Biochemist: The surface this minibinder covers is a patch of strands and loops on a 16S rRNA (uracil(1498)-N(3))-methyltransferase from Eubacteriales.

The target sequence, possibly one domain of the protein, is: MLTDNEFQHIMSIQKNFIDCNIKFYKIGDNISYDLISISNSNKKFKLDVDRRTRSIALNKIKIQNRLDIPLIRVDINSPPHINLDGTKTSRNNIHIYKEGYDLKWAMNLEGFHSIYFKNTNIFNNLFIDFCKYCNIDISKLNNFQGVI

The starting binder is: SLLNFKLNKKVAKILLKILKILKKKVIKYAKKNGFKGDDIYKLEDNFDDMMEILQLYLERDEEEFSEKQKEEIMNDFEEIIQQIEKVIKKNQ

The predicted pose of the binder on its target:
Amino acid sequence: MLTDNEFQHIMSIQKNFIDCNIKFYKIGDNISYDLISISNSNKKFKLDVDRRTRSIALNKIKIQNRLDIPLIRVDINSPPHINLDGTKTSRNNIHIYKEGYDLKWAMNLEGFHSIYFKNTNIFNNLFIDFCKYCNIDISKLNNFQGVI
Amino acid sequence: SLLNFKLNKKVAKILLKILKILKKKVIKYAKKNGFKGDDIYKLEDNFDDMMEILQLYLERDEEEFSEKQKEEIMNDFEEIIQQIEKVIKKNQ
């Protein structure tokens, strides 16, 4: 379990792709990318991109940064999340780790936004914004069209 | 297989309750038996996938779904269950 201070520190450290020749994350893919932070005792992270289609959920997306525990997750076109205080999010939401609560707290992505997440309808923009938010360096990725 | 159950709102509510309990038990088992963190994540993700499908089904009117569409949803469950079984077998 992470303290809130440990979580903030972990989110502030730069994470790099171990393999800069990433597999293209097409609709239908469920991919986990391996990340490493050399400056922090070679700590290993995952970036999960889930674009799998289900018969009832064709446009559902999940993008997540994790250690052995989840740190941050963005859900697009998901079921609304019900928080512990009974508040209910939209179908586009962000879960951020909170000490003692894991990822059980979520906020509307729509409100969370002009600074961090600008155009979440375009997956490449969501991917770029999420990586920036988590301090994941994408500048060295080969084959990536990071401008779009 | 799961095609013996016709999907309706009553069944979906019961399945959602069962899956919440079963998820906790399977994750506890996996942790006790030394499953790698990535495999524990895969188990959690697959259980969450099934529960999210049921939540989306429950939010819509019964009339929106043909019997063929309900069958497709149940086929999706079979695929997810097979993925869960593969993770468990891998760690025998």

What does that patch offer?

Structural biologist: Many positive side chains, including the target's R52, R54, K60, K62, R66 and R91, alongside acidic D48 and D50 and nonpolar I56 and P79. The binder meets it mainly with helices 2 and 3. All structures and changes in binding here are computed, and none is measured experimentally.

Biochemist: What happens with Y41→L, in the binder's helix 2?

Structural biologist: The modelled interaction gets weaker. Tyrosine lies against the target's D48 and R66, while leucine keeps R66 and trades D48 for P70. Binder D45 also loses its salt bridges to target R52 and K62, though binder D49 gains one to K60. The broad ring may help seat this end of the helix, and it stays.

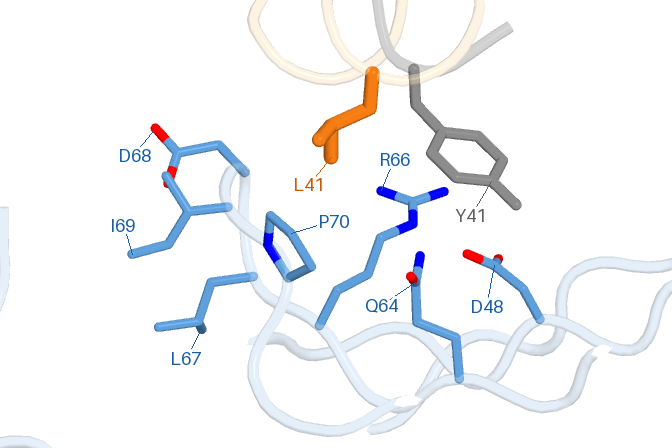
Y41→L near target D48, R66 and P70, with the old side chain gray, the new one orange and target residues blue. Each close-up shows one of several predicted models, with close polar atoms joined by dashes; the description keeps to bonds found in a majority of the models.

Biochemist: And I53→V and Y57→E in helix 2, with I73→D in helix 3?

Structural biologist: The calculation disfavors that design, and the binder sits differently. All three original side chains rest on target I56. Afterwards, binder V53 meets target P79 instead, and the new acids find no lasting partner. Putting charges into a nonpolar cluster is a plausible cause, but no single edit can be blamed.

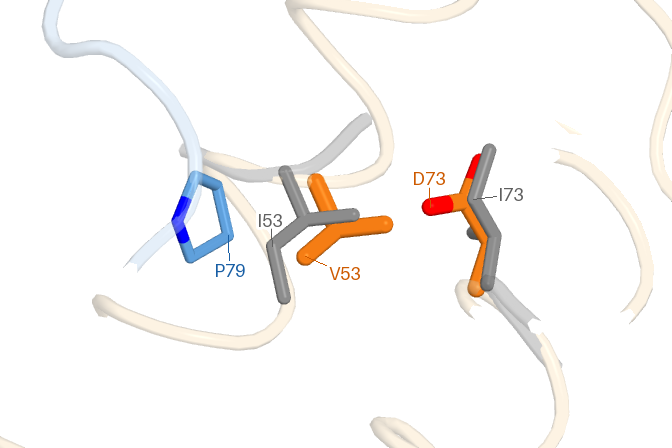
I53→V and I73→D with target P79, the old binder laid onto the new pose.

Biochemist: What about Q69→K, in helix 3?

Structural biologist: It is computed to be favorable and becomes the working design. Glutamine has no stable contact with the target, whereas lysine hydrogen-bonds to the backbone of target S55. Its longer reach probably lets it meet a carbonyl in that loop.

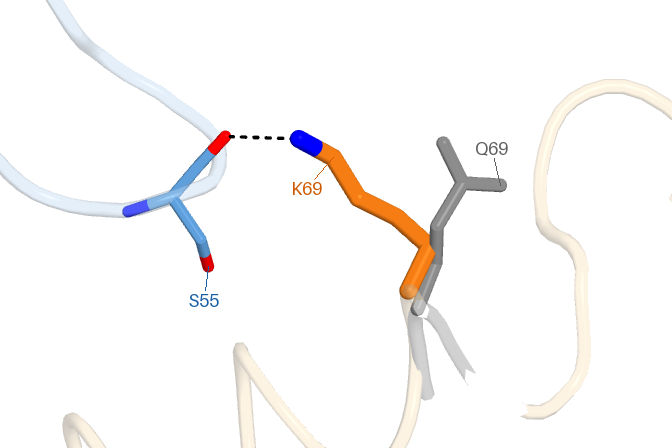
Q69→K beside target S55.

Biochemist: Further along that helix, how does D76→E fare?

Structural biologist: The modelled interaction is essentially unchanged. Both acids lie against target R54 and hydrogen-bond to S55. Glutamate adds packing on S55, but other contacts drop out, including binder E79's salt bridge to target R54. Gains and losses may cancel, and the working design keeps D76.

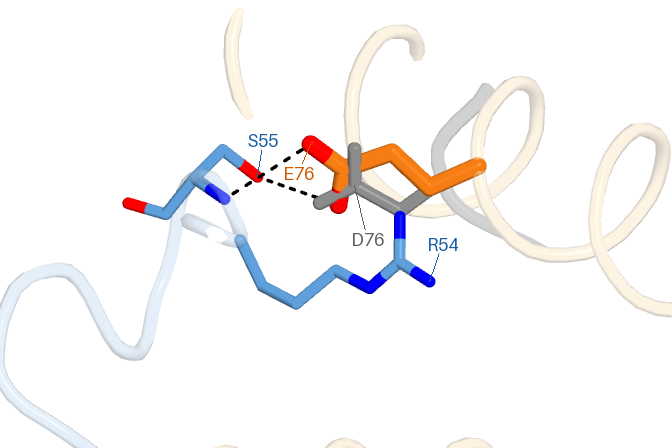
D76→E beside target R54 and S55.

Biochemist: Suppose helix 2 loses a charge through D49→Q.

Structural biologist: The calculation is about neutral on that. Aspartate's salt bridges to target R52 and R54 give way to a hydrogen bond from glutamine to target K60, and binder Y41 picks up target Q64. Those bridges appear replaceable, though the edit is not kept.

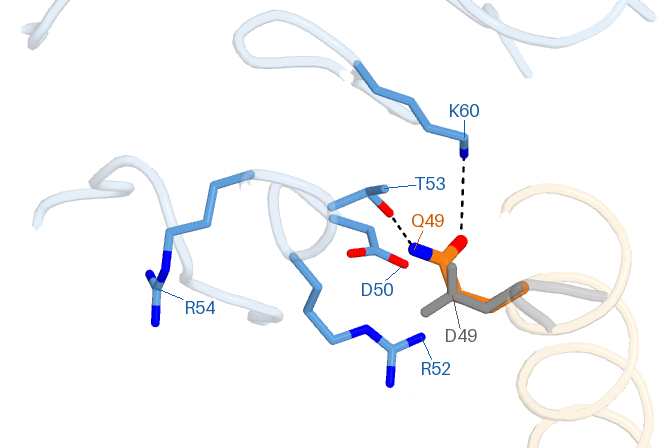
D49→Q among target R52, R54 and K60.

Biochemist: What comes of combining E52→K, L56→S and K69→L?

Structural biologist: That design is strongly disfavored, and the prediction cannot place the binder reliably. In the working design, binder E52 pairs with target K60, binder L56 rests on target I56 and P79, and binder K69 bonds to the target's backbone. The edits reverse a charge, shrink a nonpolar side chain and remove a hydrogen-bond donor, so any of them could contribute.

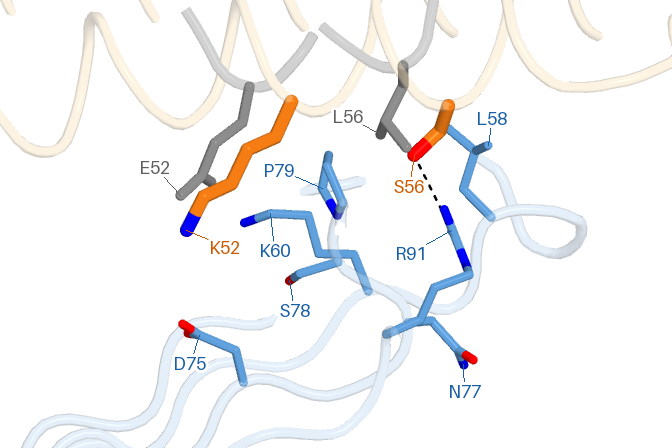
E52→K and L56→S near target K60, P79 and R91.

Biochemist: And E52→D on its own?

Structural biologist: The modelled interaction gets stronger, so D52 joins K69 in the working design. Both acids pack against target K60 and P79 and form a salt bridge with K60, so the contacts don't explain the gain. Perhaps the shorter side chain holds its charge in place with less flexibility to lose.

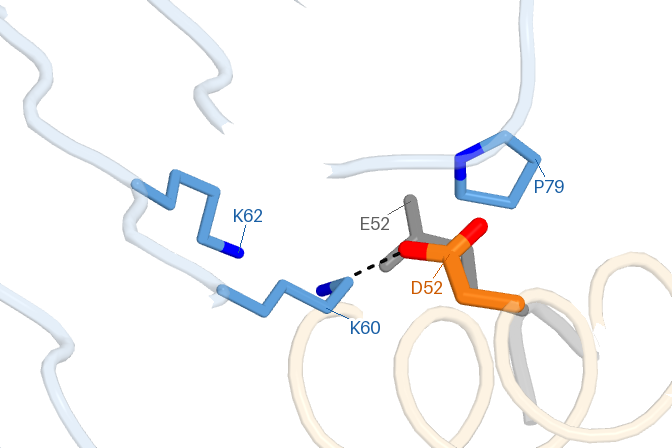
E52→D with target K60, K62 and P79.

Biochemist: How do Y41→R, D52→N and E79→D do together?

Structural biologist: They are computed to be very unfavorable, with no dependable placement of the binder. The edits put a positive charge where the binder's ring meets target R66, neutralize the partner of target K60, and shorten the acid that reaches target R54. This design cannot separate those effects.

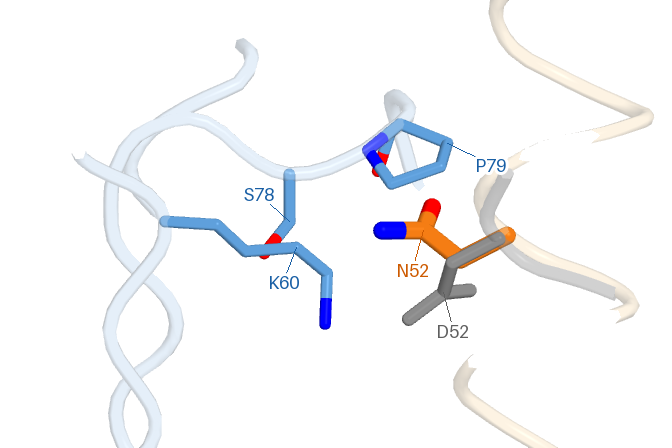
D52→N near target K60, S78 and P79, the variant laid onto the earlier design's pose.

Biochemist: Then what does D52→N do alone?

Structural biologist: It makes the modelled interaction much weaker. Asparagine still touches target P79 but loses both the packing and the salt bridge with K60, and a new hydrogen bond from binder Y41 to target K62 does not compensate. Since asparagine and aspartate are nearly the same size, the negative charge is probably what counts. This edit alone could account for the previous design's result.

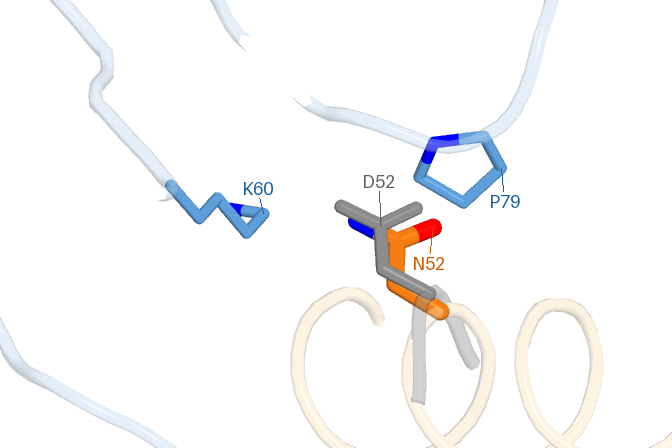
D52→N beside target K60 and P79.

Biochemist: What about D45→S and L56→H in helix 2, plus D76→Q in helix 3?

Structural biologist: The calculation disfavors them heavily and settles on no trustworthy arrangement. Binder D45 normally bridges to target R52 and K62, binder L56 covers target I56 and P79, and binder D76 holds the target's R54–S55 stretch. Removing acids from a positive interface while making a nonpolar contact more polar could be costly, but each edit's share is unknown.

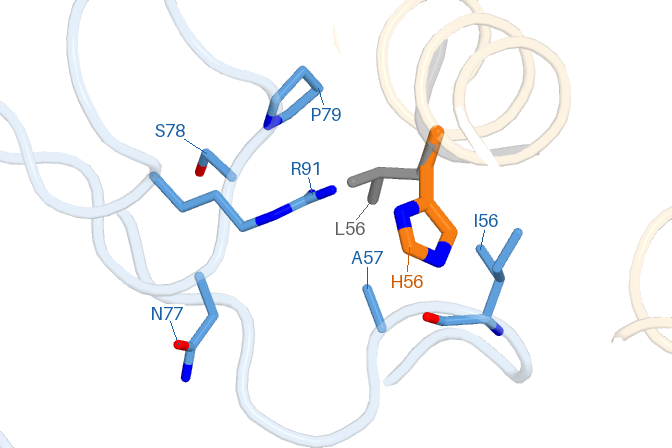
L56→H near target I56, A57 and P79, the variant laid onto the earlier design's pose.

Biochemist: Over in helix 1, what does K28→E do?

Structural biologist: It makes no appreciable difference to the calculation. Neither side chain keeps a contact with the target, so this charge reversal seems too remote to matter. K28 stays.

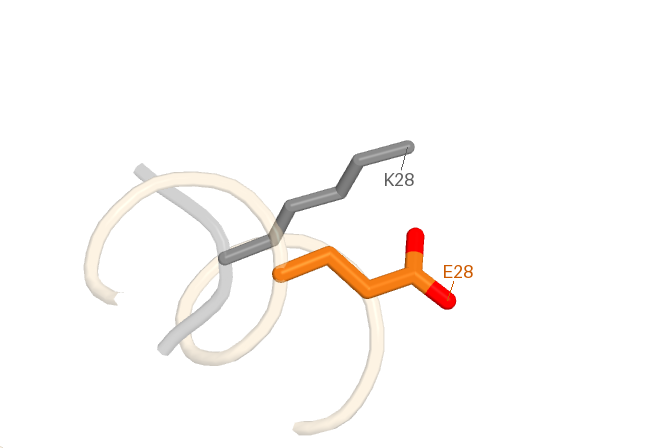
K28→E, with no target residue close enough to be drawn.

Biochemist: Back in helix 2, how about D45→N, D49→Y and Y57→F?

Structural biologist: That combination is favored by the calculation, and all three edits enter the working design. Binder D45 bridges to target R52 and K62 but sits near target D50, a like charge. Asparagine gives up the bridges and hydrogen-bonds to D50 and K62. Binder Y49 replaces salt bridges by packing against target R52 and hydrogen-bonding to its backbone, while binder F57 stays on target I56, as the tyrosine does.

Elsewhere, binder D76 gains a salt bridge to target R54, and binder I53 loses touch with that arginine. Relief of repulsion and a ring against an arginine are both plausible benefits, but no edit is isolated.

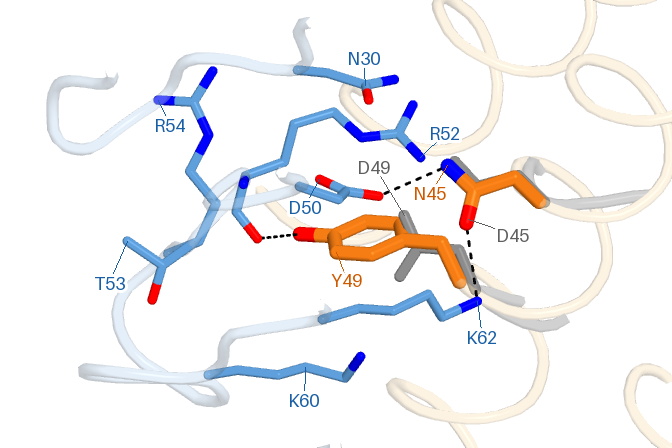
D45→N and D49→Y among target D50, R52, R54 and K62.

Biochemist: What happens with K25→I, E44→S and K89→E, one in each helix?

Structural biologist: The modelled interaction stays about level. None of these positions holds a contact with the target before or after. Binder K69 stops packing on target S55, with no evident cost, and the edits are not carried forward.

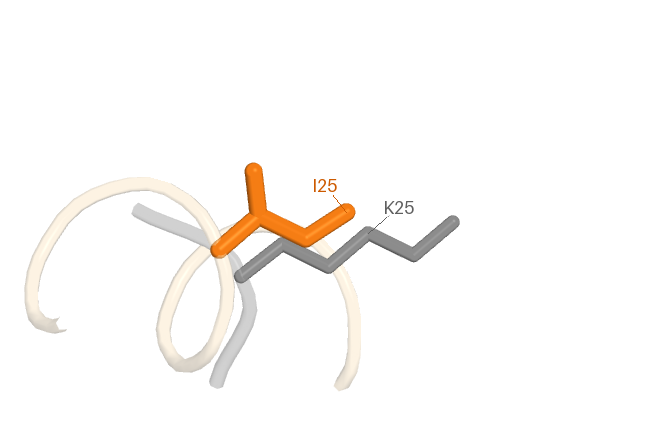
K25→I, with no target residue close enough to be drawn.

Biochemist: And an aromatic ring through D52→Y?

Structural biologist: That is computed to be highly unfavorable, and the binder's position becomes uncertain. Tyrosine cannot supply aspartate's salt bridge to target K60, and its bulk may also crowd the space by target P79. As with asparagine, losing the acid looks expensive.

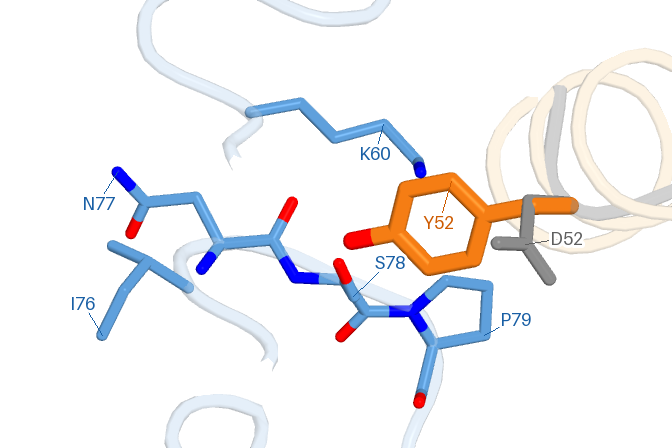
D52→Y near target K60, S78 and P79, the variant laid onto the earlier design's pose.

Biochemist: Does E44→S matter by itself?

Structural biologist: The calculation is effectively indifferent. Although binder position 44 lies in helix 2, neither glutamate nor serine engages the target consistently. The working design keeps E44.

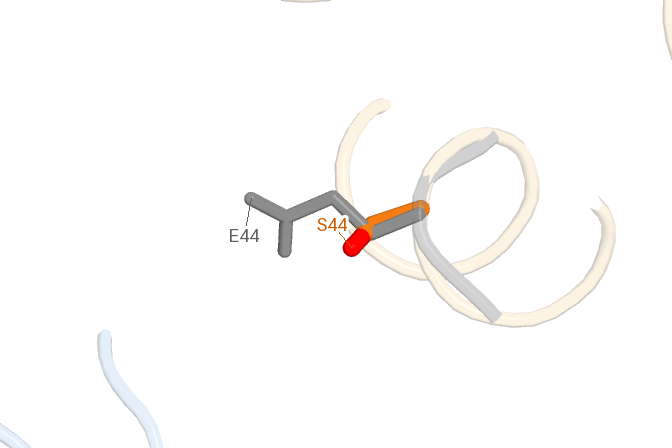
E44→S, with no target residue close enough to be drawn.

Biochemist: What about G37→K, near the start of that helix?

Structural biologist: The modelled interaction gets far weaker. Glycine only grazes target R66, and lysine finds no stable partner. The binder shifts, with its I53 leaving target I56 and its L56 leaving target I56 and A57. A long positive side chain near an arginine may push the helix away, or the backbone may need glycine's flexibility. G37 stays.

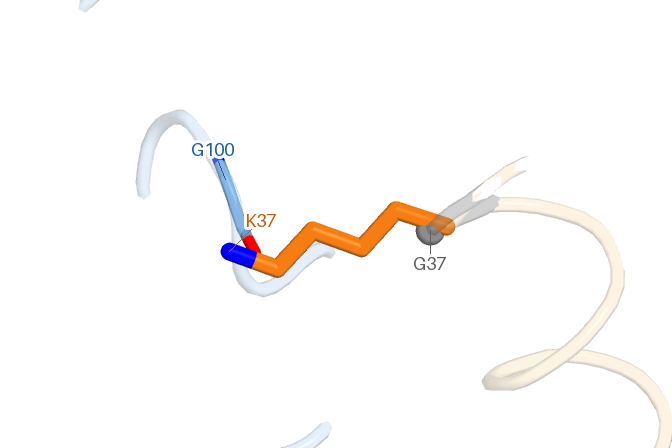
G37→K with target G100, the old binder laid onto the new pose.

Biochemist: And F65→H, in the loop between helices 2 and 3?

Structural biologist: The computed result is much the same as before. Phenylalanine packs against target I56, which histidine merely brushes, and binder L56 loses that contact too. However, binder K69 moves onto I56 and binder E72 engages target R54 and S55, which may offset the losses. The edit is not kept.

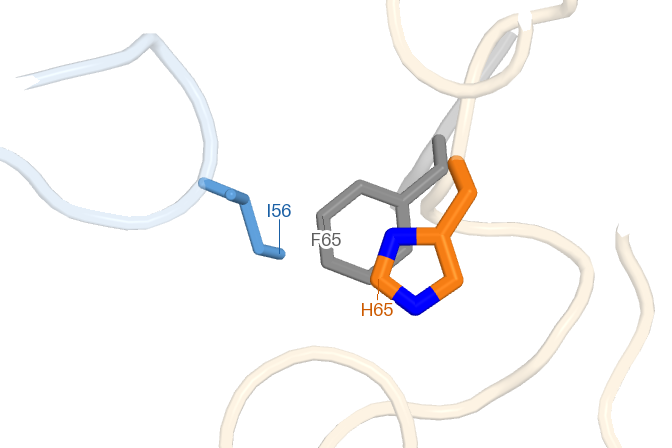
F65→H beside target I56.

Biochemist: So which design is best overall?

Structural biologist: The working design carrying D45→N, D49→Y, E52→D, Y57→F and Q69→K. Its modelled interaction is far stronger than the starting binder's, and its interface is predicted with confidence.

Its sequence is: SLLNFKLNKKVAKILLKILKILKKKVIKYAKKNGFKGDDIYKLENNFDYMMDILQLFLERDEEEFSEKKKEEIMNDFEEIIQQIEKVIKKNQ

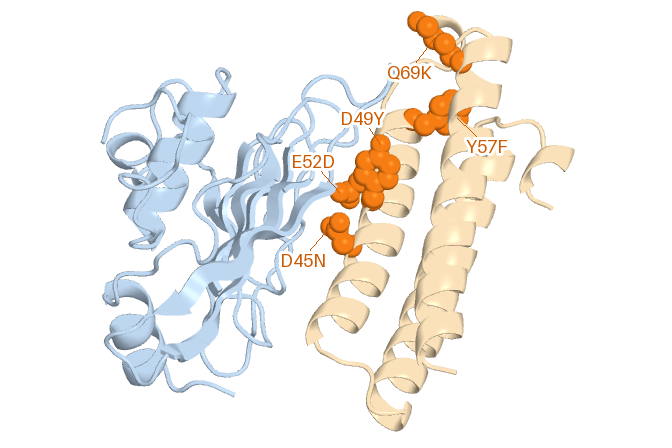
The whole final complex, with the target pale blue, the binder pale orange and side chains that differ from the start as orange spheres.

Biochemist: What does this target want from a binder?

Structural biologist: Most clearly, the predictions favor an acid at binder position 52, preferably aspartate, facing target K60. They favor Y41 over leucine against target D48 and R66, and lysine over glutamine at binder 69, beside target S55. The best design gathers nonpolar I53, L56, F57 and F65 around target I56, though histidine is tolerated at 65. Its acids D38, E59 and D76 pair with target R66, R91 and R54 respectively, and glutamate also serves at 76.

Not every positive residue on the target needs an acid opposite it. Binder N45 and Y49, favored as a group with F57, offer hydrogen bonds and ring packing around target D50, R52 and K62.

The predictions argue against removing the charge at binder 52 or putting lysine in place of G37. Less certainly, since the evidence comes from combined edits, they discourage making the cluster around target I56 broadly polar or charged.